Interviewer: The site mixes aromatic side chains on exposed strands with a loop rich in acids and prolines. How does a nanobody cover the greasy parts while satisfying the polar groups around them? The target is an SseB family protein from Streptomycetaceae.

The target sequence: MLRIRTTGRSWEEIRAVTHPRAGHCGRFETAKARKDRIKMTAGRREPELTNSMRAAAKQRPGQWLYSIDPGFDPEGEVPAHGVVGAWQIDQTGNVVRFMHNPNYKPSPMALGLTPPVNDLENKLQLTATGYCSEQVFLDELLRAEILVYSTPERQRPFVISGENDRGVLEGCTSPDYLPQDWPGAVPMPVRVLAKIPGGVDLRINPGSRVTVTIPFEDLYQAIAASPETSDEGWK

The starting nanobody: QVQLVESGGGLVQAGGSLRLSCAASGFTFRPYSVYWYRQAPGKEREWVAAILIILGFTEYADSVKGRFTISRDNAKNTVYLQMNSLKPEDTAVYYCYVDTRRGYWGQGTQVTVSA

Predicted starting complex, target first:
Amino acid sequence: MLRIRTTGRSWEEIRAVTHPRAGHCGRFETAKARKDRIKMTAGRREPELTNSMRAAAKQRPGQWLYSIDPGFDPEGEVPAHGVVGAWQIDQTGNVVRFMHNPNYKPSPMALGLTPPVNDLENKLQLTATGYCSEQVFLDELLRAEILVYSTPERQRPFVISGENDRGVLEGCTSPDYLPQDWPGAVPMPVRVLAKIPGGVDLRINPGSRVTVTIPFEDLYQAIAASPETSDEGWK
Amino acid sequence: QVQLVESGGGLVQAGGSLRLSCAASGFTFRPYSVYWYRQAPGKEREWVAAILIILGFTEYADSVKGRFTISRDNAKNTVYLQMNSLKPEDTAVYYCYVDTRRGYWGQGTQVTVSA
């Protein structure tokens, strides 16, 4: 077994094997954002009132002018949680106040998350923001490849010795999320995790604003419950 | 297909009451504002009342404040205008308008208040 040590971390090269650890079912911890970086809090600044909106208000006395989350098409049907609030317009066409929607759910775009570059990254952001179920994310994950820690010399996956007796495999949804201190990465189908002896937990996009850790037991059960649609997809 | 259907208009004596309904089909009111307008013969269309559905806030023209109440029934996808203490100057065709970015008008319902 090849071990690599970097700043306070121990990395082990994965050899191919097939005995997933039997375990108890744990709750998924979906992608989470740091509380102070991603969540919009009560009392946030009003949306900026633009000159274009002032002109629109002049044509709509006694009406309301909606502020729509940038993750939605304002020409389409917008769900209630996609409405940031409304500008109140008086009878002379002047804007008098902004009225917040207490059920507003900020989209990834409204939170300033980097636009996703693939389906897995998109589902991760949507799940982290409550727009997508954990199951939809997990289904996409099981179809995906992730970029996992490796070295140019070995070109094989490595795991981190975990905080408990279980290792952790760190992977990234795209090259944009690769930690700068990684010497390299290799693609790995997520389903391969079931074949690692003793099992490993999966951490996706470590150190980013949106990261998730999936316990091995939950990942293994999901793989077992969702077999490939074609045997040719497995070797 | 989007449609707005107003109903509940009619003839009433001064001091009487009517309740207008605006029922939507082809979409739901929930994320939008609903407005009542009226137009008397020879006059321009006049704003009467509004409800911001998502927040439940209501606003009224000064001429109807205290007499008219706008409300909603989300389960029936319907907005109401309860008109009390009606006066002859309330005589008009009443229109429902929904702010859905494109804006939809109903065809109107006649309200006539006799002296």

Designer: That is a question for predicted structures, whose computed interfaces supply every verdict here in place of measurements. Numbering runs sequentially along each chain, with no antibody scheme. At the start, the binder's CDR1 hydrogen bonds to target W64 and Y66, CDR2 lays hydrophobic residues across the strands, and CDR3 reaches target R60 and P74. Each step is compared with the template, the best design so far.

Interviewer: What does F57I do in CDR2?

Designer: The predicted effect is neutral. Isoleucine touches target M99 just as phenylalanine does, so the ring seems dispensable. Elsewhere, binder R101 gains target E75 while binder W47 loses target G62. The template stays.

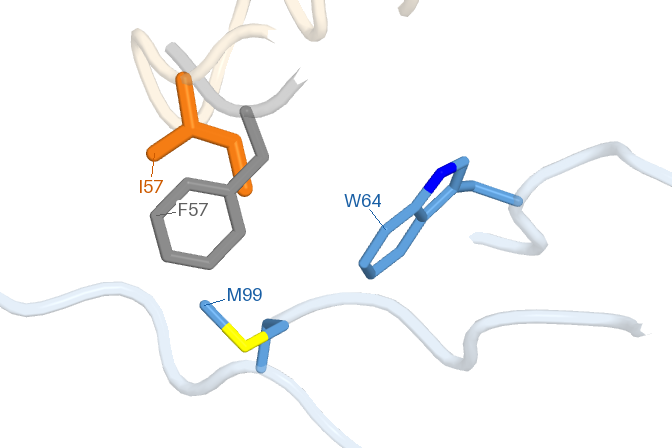
F57I beside target W64 and M99, with the old side chain gray, the new one orange and target residues blue. The close-ups each come from a single predicted structure, whose polar contacts are dashed; the description keeps to bonds found in a majority of the models.

Interviewer: And Y32W in CDR1 with L52I in CDR2?

Designer: The pair makes a better predicted binder and becomes the template. Tryptophan gives up the tyrosine's backbone hydrogen bond to target Y66, but still lies against that ring and reaches target V78 too. I52 keeps target W64 and Y66 while losing A86, and binder P31 gains target A80 and V83. Broader hydrophobic cover may explain the gain, though neither edit can claim it alone.

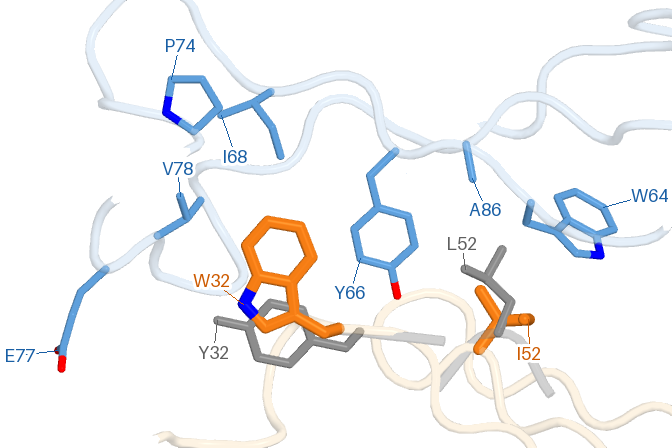
Y32W and L52I among target W64, Y66, I68, P74, E77, V78 and A86.

Interviewer: What about R102D in CDR3?

Designer: Its predicted effect is negative, so it is dropped. The arginine only grazes target E75, and aspartate has no lasting contact. So small a loss explains little, but a negative charge near an acidic loop is plausibly unwelcome.

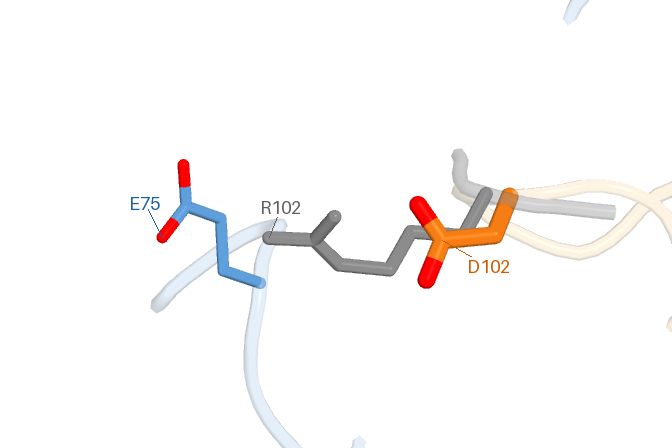
R102D near target E75.

Interviewer: Suppose Y35F in CDR1 comes with R101H in CDR3.

Designer: That is a far poorer predicted binder, with no reliable placement on the target. In the template, Y35 touches target Q63 and hydrogen bonds to the backbone of target W64, which calls for the hydroxyl that phenylalanine lacks. R101 lies against target E75, and histidine is shorter and mostly uncharged. Either loss could matter.

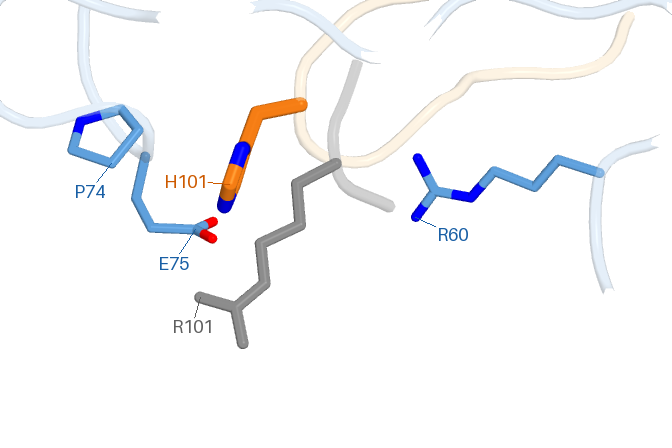
R101H with target R60, P74 and E75.

Interviewer: How do S33T, I54D and T100Y fare, one in each CDR?

Designer: The predicted effect is strongly negative, and the complex becomes too uncertain to read. The template's I54 sits among target Y66, A80, V83 and N101, a largely nonpolar patch where burying aspartate should be costly. But S33 hydrogen bonds to target Y66, and T100 to target R60 through the backbone, so added bulk at either could also be responsible.

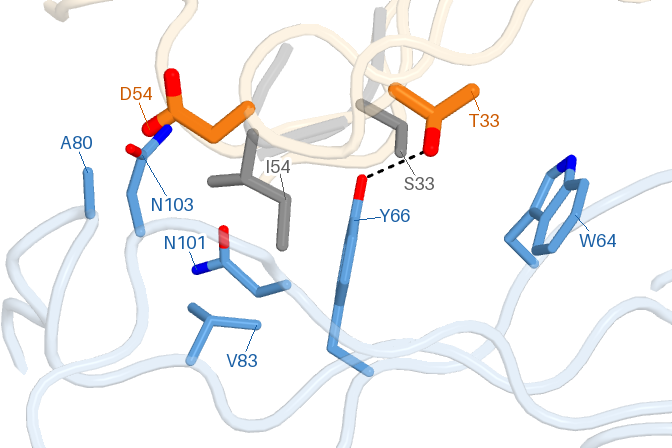
I54D and S33T amid target W64, Y66, A80, V83, N101 and N103.

Interviewer: Take I52Y, I53E and F57M, all in CDR2.

Designer: Again we get a much poorer predicted binder, lacking a dependable pose. In the template, I52 rests on target W64 and Y66, I53 skims Y66, and F57 leans on W64. The edits add bulk and charge beside those rings while removing a ring of the binder's own, and their effects cannot be separated.

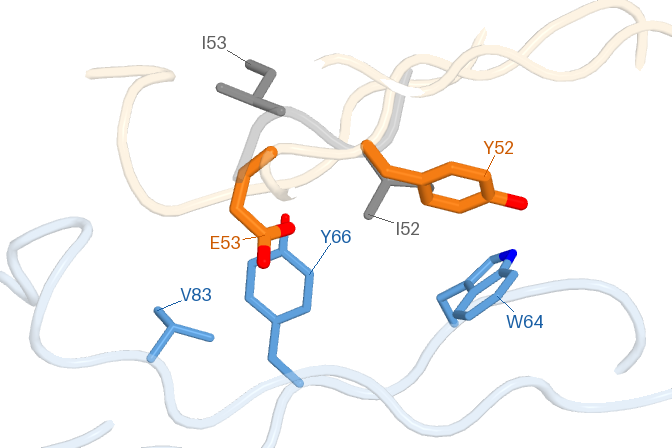
I52Y and I53E laid onto the earlier design's pose, with target W64, Y66 and V83.

Interviewer: What happens with P31S alone in CDR1?

Designer: The predicted effect is negative. Proline fits against target Y66, V78, A80 and V83, with a backbone hydrogen bond to Y66, whereas serine merely brushes the area. Its binder neighbours slip too, R30 losing target A80 and W32 losing target V78. A small polar residue probably covers this patch less well and may loosen the loop. The template keeps proline.

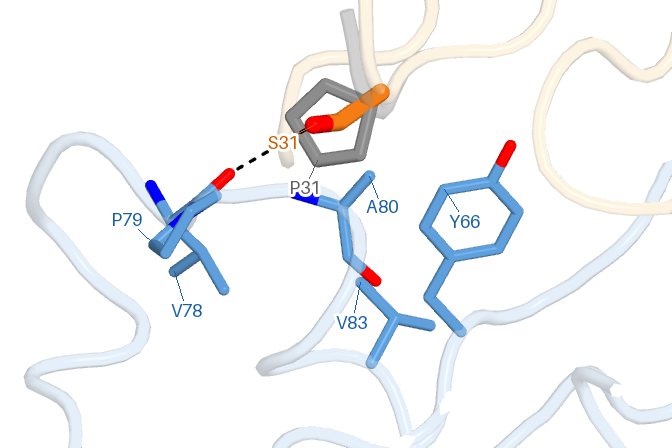
P31S facing target Y66, V78, P79, A80 and V83.

Interviewer: And I52F by itself?

Designer: It gives a far poorer predicted binder, for which no convincing pose emerges. Phenylalanine is hydrophobic like the isoleucine that nestles against target W64 and Y66, so shape is the likelier problem. Leucine and isoleucine both fit, while a ring apparently does not. That could also account for the earlier result with tyrosine.

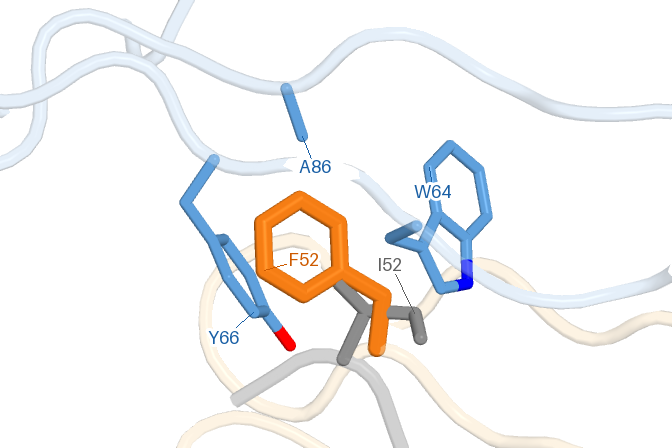
I52F against target W64, Y66 and A86.

Interviewer: What comes of Y35Q, L55P and Y97S, spread over the three CDRs?

Designer: A large negative predicted effect, with the binder's position left unresolved. Glutamine may not reproduce Y35's hydrogen bond to the backbone of target W64. Proline replaces a leucine that touches W64 and also constrains CDR2, while Y97 has only a glancing contact with target Q63 to lose. Both variants lacking Y35 fare badly, but neither isolates it.

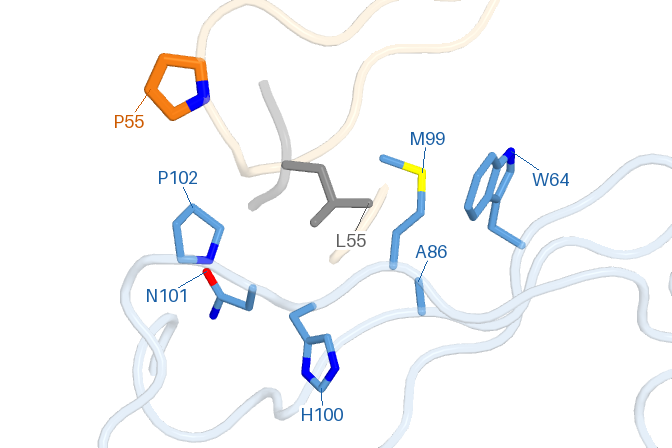
L55P laid onto the earlier design's pose, near target W64, A86, M99, H100, N101 and P102.

Interviewer: Consider P31I, E59T and T100W, again one per CDR.

Designer: The predicted effect is about neutral, so the template stands. I31 holds no stable contact, T59 loses the glutamate's hydrogen bond to target W64, and W100 swaps a backbone bond to target R60 for light contact with target G76 and V78. Meanwhile binder W32 gains target V83 and a backbone bond to Y66, and binder F57 gains target M99. Those gains may offset the losses, so proline at 31 is not indispensable in every setting.

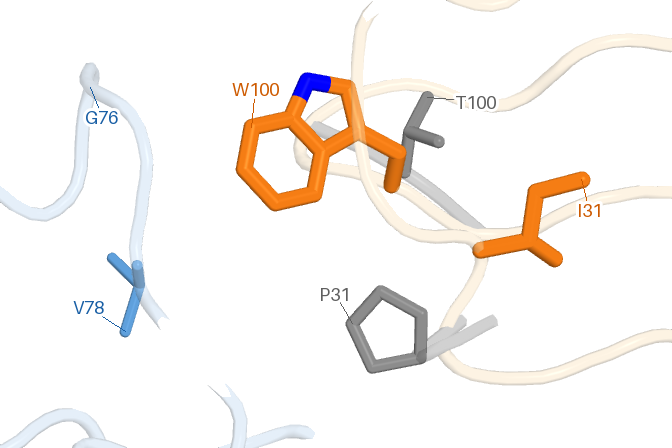
P31I and T100W near target G76 and V78, with the old binder laid onto the new pose.

Interviewer: What does R101V do in CDR3?

Designer: It yields a poorer predicted binder and is set aside. Valine touches target P74 and E75, but the arginine's backbone bond to target R60 disappears, as does binder E59's bond to target W64. A long, positive hydrogen bond donor probably suits this acidic loop better than a short hydrocarbon.

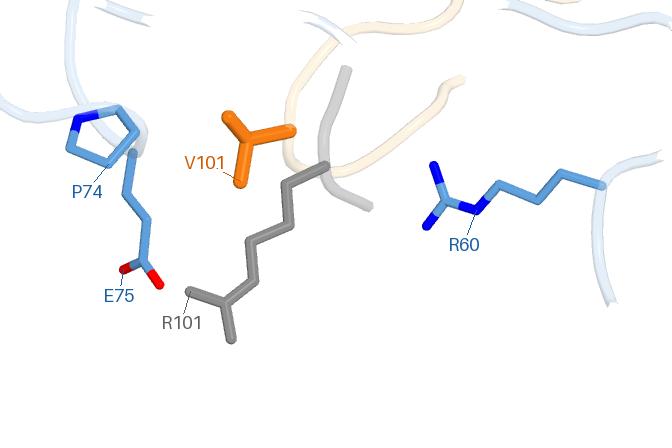
R101V beside target R60, P74 and E75.

Interviewer: And F29Y in CDR1?

Designer: Here the predicted effect is positive, and this becomes the template. Phenylalanine has no consistent target contact, while tyrosine lies along target E77, V78 and P79. Binder W32 gains target V83 and binder R101 bonds to the backbone of target P74, although binder P31 loses target A80 and its bond to Y66. No hydrogen bond is assigned to the new hydroxyl, so it may simply favor a more exposed ring position that meets the target loop.

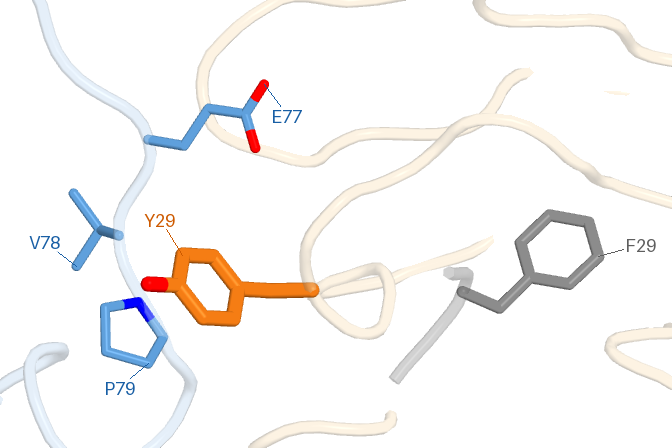
F29Y along target E77, V78 and P79, with the old binder laid onto the new pose.

Interviewer: Staying in CDR1, what about W32N?

Designer: The result is a much poorer predicted binder. Tryptophan spans target Y66, I68, V78 and V83, while asparagine keeps only Y66, adding a backbone hydrogen bond to it. Binder R101 also shifts its bonds from the backbone of target P74 and G76 to that of E75. The extra bond to Y66 seems a poor trade for an aromatic ring covering this hydrophobic cluster.

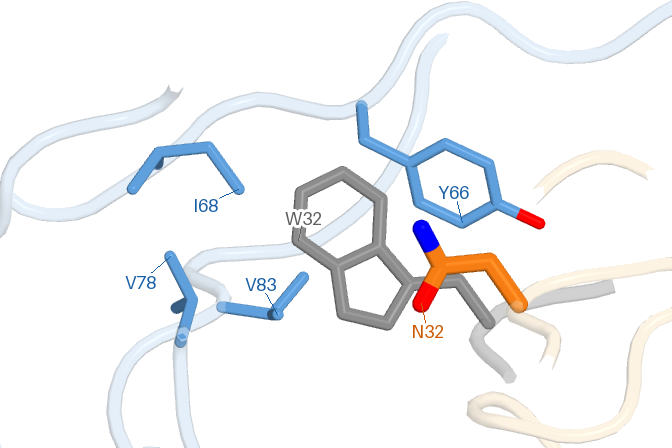
W32N facing target Y66, I68, V78 and V83.

Interviewer: How about I52W with L55W in CDR2?

Designer: Their predicted effect is heavily negative, leaving no trustworthy complex. In the template both touch target W64, and L55 also reaches target M99 and N101. Crowding is a reasonable guess, since every aromatic tried at 52 accompanies a large drop. Tryptophan at 55 cannot be judged separately.

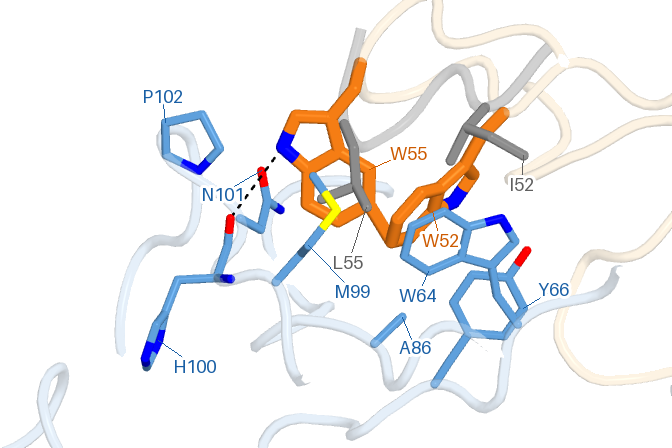
L55W and I52W among target W64, Y66, A86, M99, H100, N101 and P102.

Interviewer: What about I54T and E59L in CDR2, with R101S in CDR3?

Designer: Together they make a far poorer predicted binder, whose docking is uncertain. Threonine brings polarity to I54's patch around target Y66, A80 and V83. Leucine cannot form E59's hydrogen bonds to target W64 and Q88. Serine is probably too short for R101's bonds to the backbone of target D73, P74 and G76. Any of these could contribute.

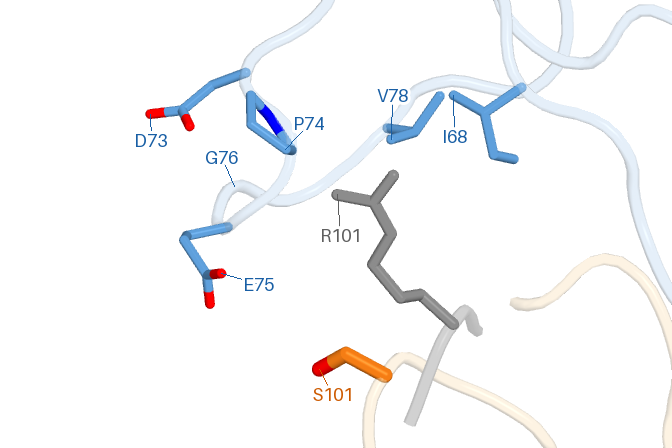
R101S laid onto the earlier design's pose, with target I68, D73, P74, E75, G76 and V78.

Interviewer: And W32F, F57I and D99V, one in each CDR?

Designer: The predicted effect is positive, and all three enter the template. F32 covers target Y66, I68, V78 and V83 just as tryptophan does, and I57 keeps target W64 but loses M99. Binder V99 trades the aspartate's salt bridge with target R60 for contact with target Y66, while binder R101 gains target I68. A more continuous hydrophobic surface around Y66 may be the reason. F57I alone is neutral on the starting design, but nothing isolates the contributions here.

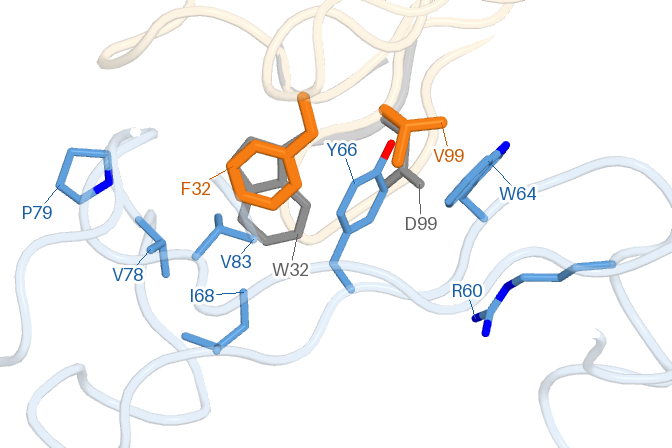
W32F and D99V with target R60, W64, Y66, I68, V78, P79 and V83.

Interviewer: Which design comes out best overall?

Designer: That one, carrying F29Y, Y32F, L52I, F57I and D99V relative to the start. It is a far better predicted binder than the starting nanobody, though its modelled interface is only moderately confident.

Its sequence: QVQLVESGGGLVQAGGSLRLSCAASGFTYRPFSVYWYRQAPGKEREWVAAIIIILGITEYADSVKGRFTISRDNAKNTVYLQMNSLKPEDTAVYYCYVVTRRGYWGQGTQVTVSA

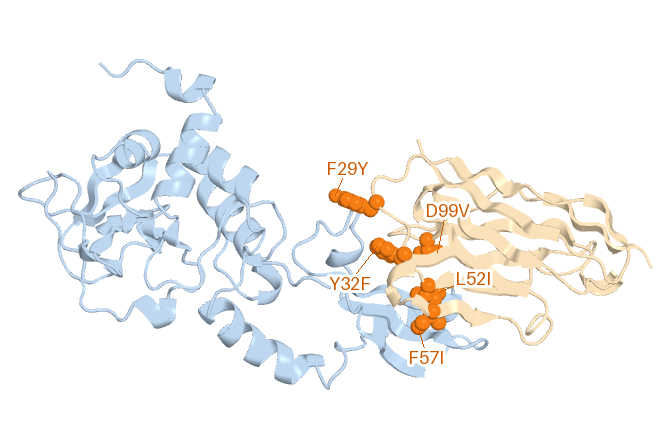
The whole final complex, with the target pale blue, the binder pale orange and side chains that differ from the start as orange spheres.

Interviewer: So what does this target want from a binder?

Designer: The predictions favor hydrophobic cover over target W64, Y66 and their neighbours, edged with hydrogen bonds. On the binder, that means an aromatic at 32, tyrosine at 29 along the target's E77 to P79 stretch, and a branched aliphatic residue at 52. Arginine suits 101, where it bonds to the backbone of the target's acidic loop.

With less certainty, they favor keeping aliphatic side chains at binder positions 54, 55 and 99, and the hydrogen bonding of S33, Y35, Y37 and E59. Position 57 takes phenylalanine or isoleucine, and the salt bridge to target R60 appears expendable. They argue against rings at 52, small polar residues at 31 or 32, valine at 101 and an acid at 102.